The target is the ribonuclease P protein component from Nitrospirota: MVMTESGDLASKRKSCASSPFPTMTAMSQGGGDRDLFLKRSRDIEYAKKHGSRISTALFTLVICRTDVRDSRVGIVVGKRFGGAVSRNRVKRLFRELTRQLRGQLLPGHALVVFPKRDSIAQPFAVLKEVWLSALQRQRLLHIHED

The starting design is a 70-residue minibinder: PPPSEEEKEEMREEIASYRIILRIIGRSLPDNPEANKLVREIEYVYKNGESLEKAKELYEKMKKLYLEQQ

The site spans a target strand (I54 to T56), the adjoining loop (A57, L58) and a largely helical stretch from K116 to Q138. Binder helix 1 makes most of the starting contacts, while helix 3 reaches target D118 and Q122. Below, target residues are labelled as such, and all others belong to the binder.

All structures and outcomes come from computation, not from experiment. Each step modifies the baseline, the best design so far, and is compared with it.

## Step 1: E14H + I21Q

E14 lies against target S55 and T56, and I21 against target L58, V126 and V130. The pair is predicted to diminish binding sharply and is discarded. No reliable pose emerges. A polar amide on that hydrophobic patch is a plausible cause, although H14 may contribute.

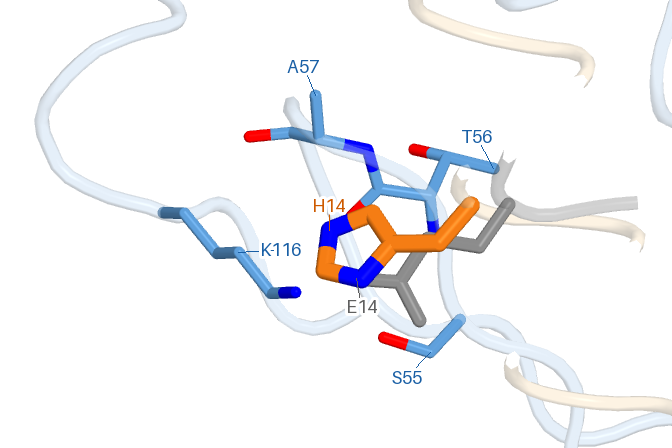
E14H near target S55 and T56, with the old side chain gray, the new one orange and target residues blue. Throughout, dashed lines are the polar contacts of just the one model drawn; a bond that most other predictions lack is treated as absent in the text.

## Step 2: E14L

E14, resting on target S55 and T56, now changes alone. Leucine is predicted to boost binding and enters the baseline. It touches the same residues, so it probably covers this strand without the cost of partly burying a charge.

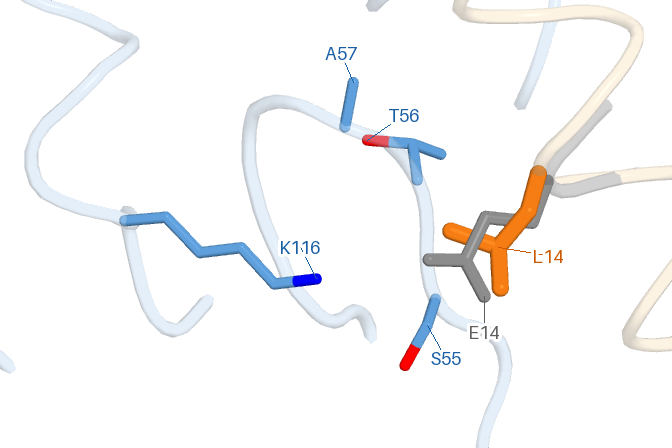
E14L beside target S55, T56, A57 and K116.

## Step 3: E9K + Y18L

In helix 1, E9 has no stable target contact, while Y18 leans on target A57. Predicted binding diminishes, so the baseline stands. K9 grazes target Q138 and L18 still meets target A57, but Y59 stops packing against target D118. Leucine may cover the loop less well than a ring, though its effect is not isolated.

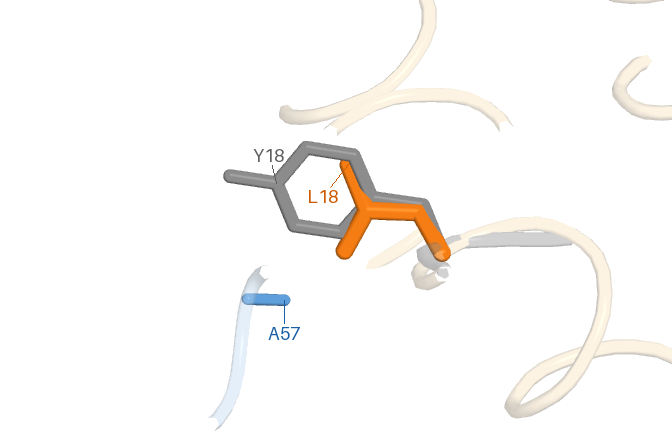
Y18L next to target A57.

## Step 4: I25L + Y66K

I25 in helix 1 brushes target Q122 and V126, and Y66 in helix 3 rests on target P123. Together the substitutions are predicted to boost binding, and both are kept. L25 makes the same light contacts, while K66 has no lasting partner. The contacts do not explain the gain.

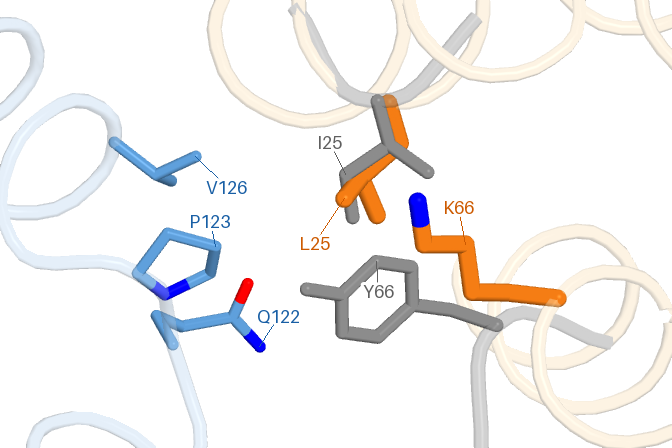
I25L + Y66K with target Q122, P123 and V126.

## Step 5: S17M + Y18N

S17 sits against target T56 and hydrogen-bonds to the backbone of target A57, a residue Y18 also touches. This variant is predicted to diminish binding greatly and is dropped. Its placement is uncertain. Methionine adds bulk and removes the hydroxyl, while asparagine gives up the aromatic surface; either could unsettle the fit.

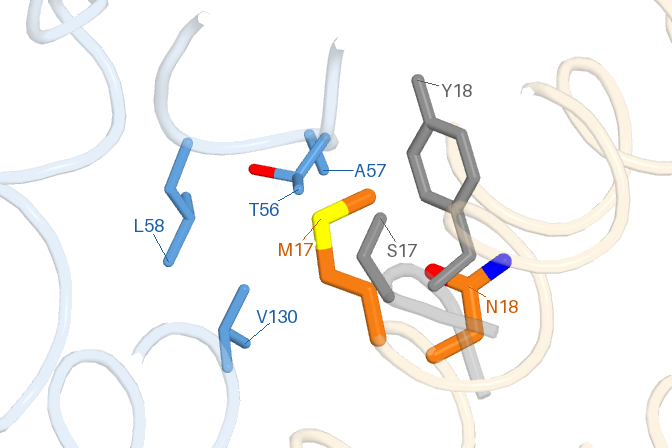
S17M + Y18N laid onto the earlier pose, near target T56, A57 and L58.

## Step 6: E13R + Y59V

E13 forms a salt bridge with target R137 and a hydrogen bond with target Q138. Y59, in helix 3, hydrogen-bonds to target D118 and Q122. Modelled binding diminishes steeply, and neither substitution is kept. R13 lies against target I54 and R137, V59 loses steady contact, and I21 leaves target V130. A new salt bridge from E9 to target R137 apparently cannot offset the charge reversal and the lost polar bonds.

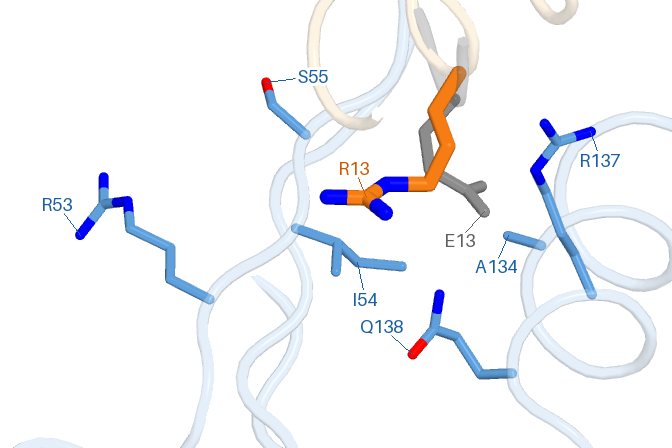
E13R among target I54, R137 and Q138.

## Step 7: E9H + S17T

E9 only skims target Q138, whereas S17 engages target T56 and the A57 backbone. The combination is predicted to diminish binding severely, leaving the baseline in place. H9 finds no steady partner, and T17 keeps serine's contacts while adding target V130. The extra methyl might crowd the site, but the contacts offer no clear explanation.

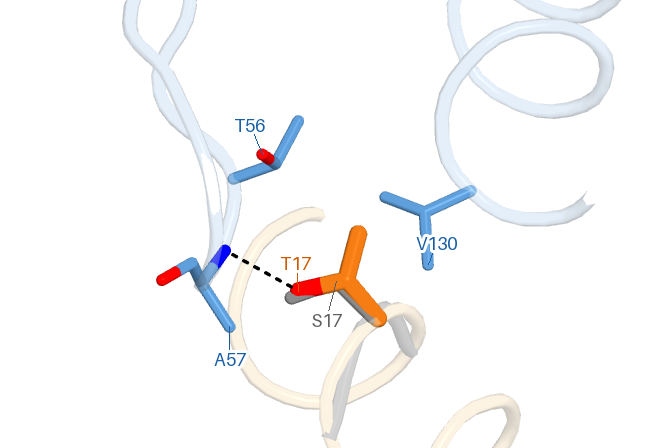
S17T with target T56, A57 and V130, the old binder laid onto the new pose.

## Step 8: I20K + I24H

One helical turn apart, I20 meets target E129 and V130, and I24 meets target V126 and E129. Computed binding diminishes drastically, and the pair is rejected. No dependable pose results. Although lysine could in principle pair with target E129, the neighbouring valines probably call for nonpolar partners.

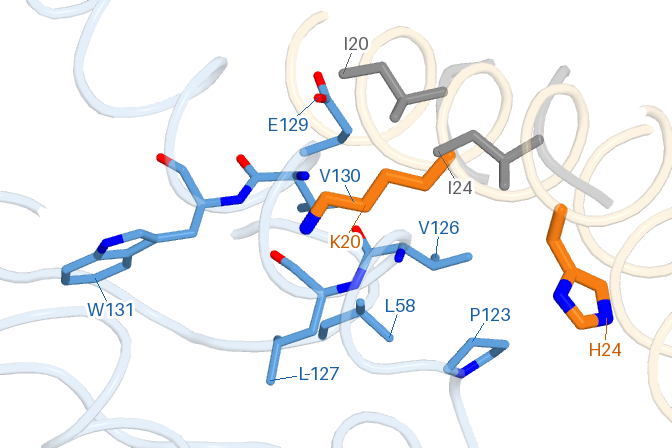
I20K + I24H laid onto the earlier pose, near target V126, E129 and V130.

## Step 9: L14R + Y59F

L14 covers target S55 and T56, and Y59 hydrogen-bonds to target D118 and Q122. The baseline holds, as these substitutions are predicted to diminish binding strongly. R14 makes a backbone-to-backbone hydrogen bond with target S55 but brings positive charge near target K116. F59 touches target D118 without either hydrogen bond. Repulsion, the missing hydroxyl or both may be responsible.

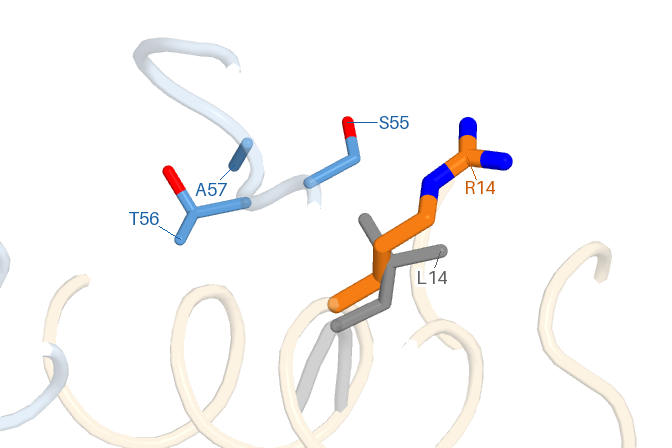
L14R beside target S55, T56 and A57.

## Step 10: E13Q + L25F

E13 pairs with target R137 and Q138, while L25 lightly contacts target Q122 and V126. Binding is predicted to diminish by a wide margin, so both are set aside. The binder cannot be placed with confidence. Glutamine cannot form the salt bridge, and phenylalanine may be too large, but these effects cannot be separated.

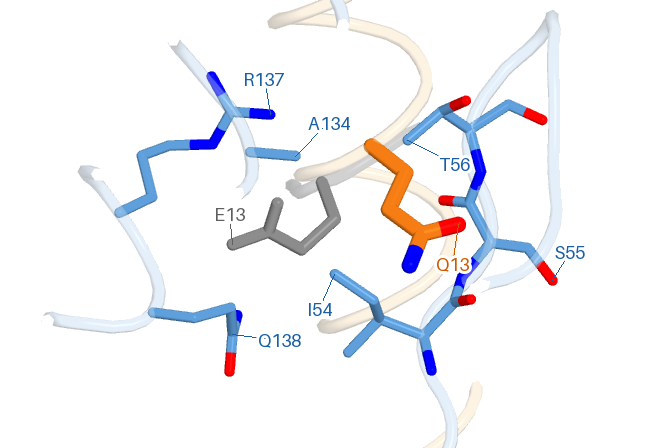
E13Q laid onto the earlier pose, near target I54, R137 and Q138.

## Step 11: I20V + I24V

The two isoleucines together cover target V126, E129 and V130. Shortening both is predicted to boost binding, giving a new baseline. The valines retain those contacts, L25 now packs against target V126, and Y46 hydrogen-bonds to target R137. Smaller nonpolar side chains may let the binder settle closer to the target helix.

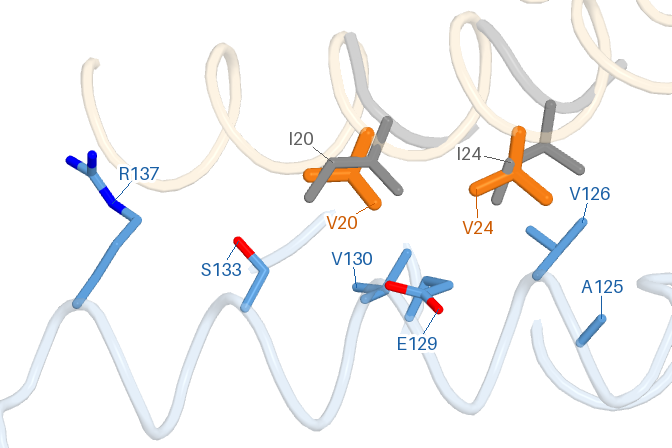
I20V + I24V facing target V126, E129 and V130.

## Step 12: E60L + K63F

In helix 3, E60 has no persistent contact and K63 just reaches target D118 and Q122. Predicted binding is essentially unchanged, and the baseline stays. L60 remains unengaged, F63 rests on target A121 and Q122, and L25 gains target P123. Y59 loses its packing against target D118, perhaps cancelling these additions.

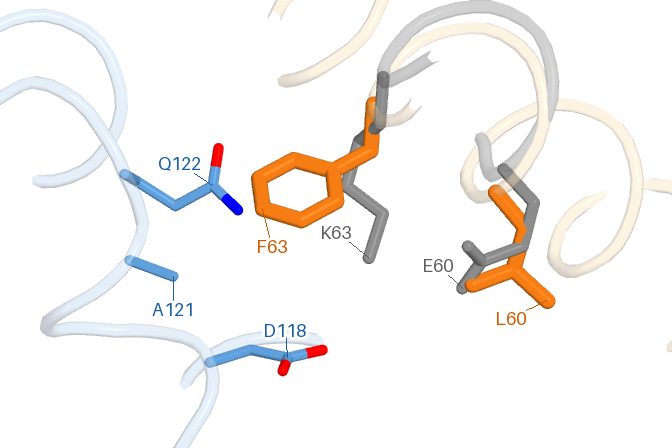
E60L + K63F near target D118, A121 and Q122.

## Step 13: S17V

S17, which touches target T56 and bonds to the target A57 backbone, changes alone. Valine is predicted to diminish binding and is not adopted. The binder takes a different pose, with V17 against target V126, E129 and V130. This suggests that the small, hydrogen-bonding serine helps align helix 1 with the target loop.

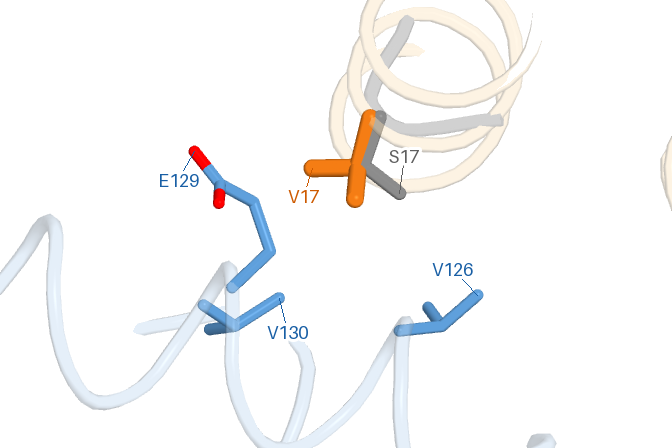
S17V with target V126, E129 and V130, the old binder laid onto the new pose.

## Step 14: D31G + K63F

D31 lies in a loop without stable target contact, and K63 grazes target D118 and Q122. Modelled binding stays level, so neither substitution is retained. G31 is likewise unengaged, F63 only brushes target A121 and Q122, and Y59 again stops packing on target D118. The ring seems to add little here.

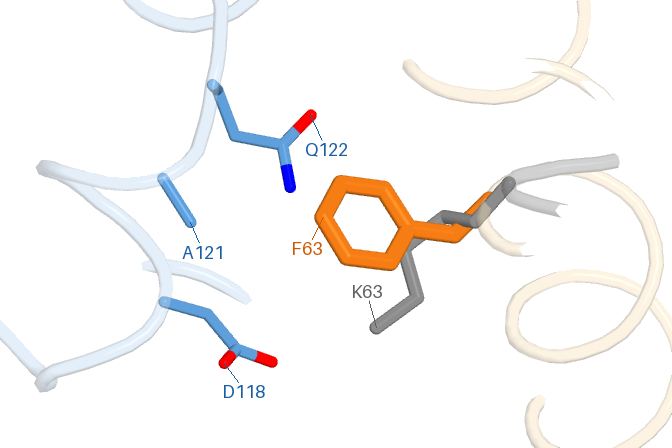
K63F beside target D118, A121 and Q122.

## Step 15: K63F + K66Y

K63 has marginal contact with target D118 and Q122, and K66, here reverting to tyrosine, has none that lasts. The pair is predicted to boost binding and joins the baseline. F63 meets target A121, and both Y66 and L25 meet target P123, although Y59 loses its packing on target D118. Since earlier K63F variants are neutral, the gain plausibly involves Y66 covering the proline, alone or together with F63.

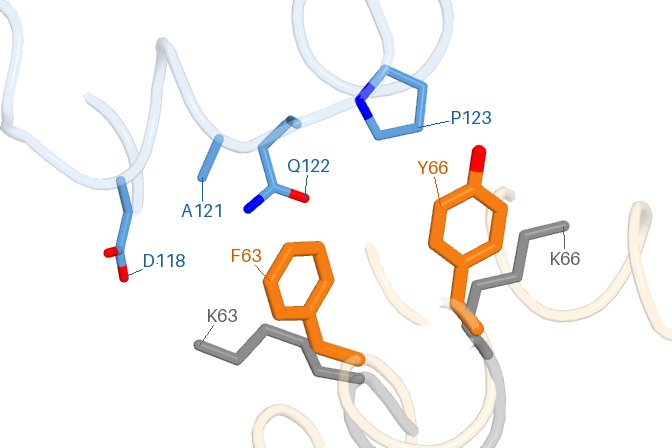
K63F + K66Y with target A121, Q122 and P123.

## Step 16: K8L + V39L

Neither K8 in helix 1 nor V39 in helix 2 steadily touches the target. The substitutions leave predicted binding about the same and are not carried forward. Both leucines also stay off the interface, which likely accounts for the result.

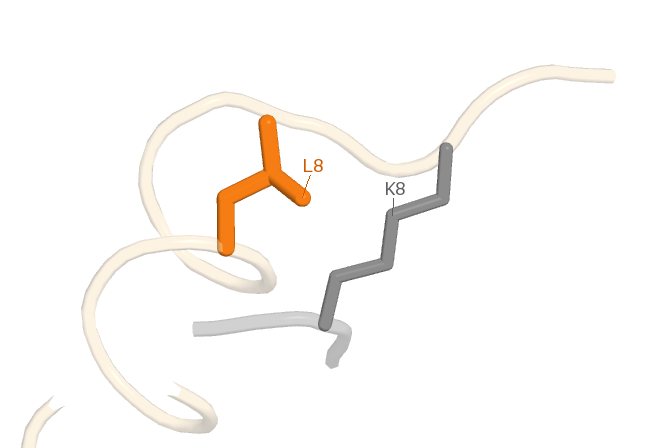
K8L, with no target residue close enough to draw.

## Step 17: E10I + E13N

E10 skims target S55, while E13 touches target I54 and bonds to target R137 and Q138. No appreciable change in binding is predicted, and the baseline remains. I10 still only skims target S55. N13 stays against target I54 and hydrogen-bonds to target R137, which may stand in for the salt bridge, unless I10 offsets a loss.

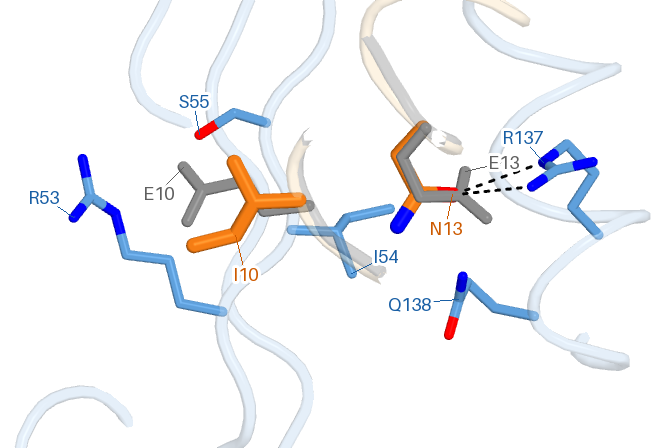
E10I + E13N near target I54, S55 and R137.

## The resulting design

The best design comes from step 15 and carries E14L + I20V + I24V + I25L + K63F, which together are predicted to boost binding greatly over the start.

Its sequence is: PPPSEEEKEEMRELIASYRVILRVLGRSLPDNPEANKLVREIEYVYKNGESLEKAKELYEKMFKLYLEQQ

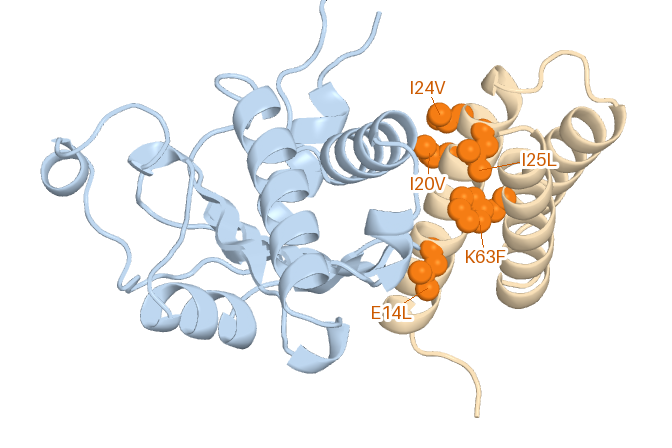
The final complex, with the target pale blue, the binder pale orange and side chains that differ from the start as orange spheres.

The predictions favor a compact nonpolar face on helix 1: L14 on target S55 and T56, Y18 on target A57, I21 on target L58, V126 and V130, and valines at 20 and 24 along the target helix. L25 and the aromatic F63 and Y66 extend this cover to target A121 and P123.

Polar contacts frame that face. The favored residues are a small serine at 17 for the target A57 backbone, tyrosine at 59 for target D118 and Q122, and glutamate, or possibly asparagine, at 13 for target R137.

The predictions argue against arginine at 13 or 14, larger residues at 17, polar or charged residues at 20, 21 and 24, and replacing Y18 or Y59. Apart from S17V, these cautions rest on paired substitutions, so each residue's share remains uncertain.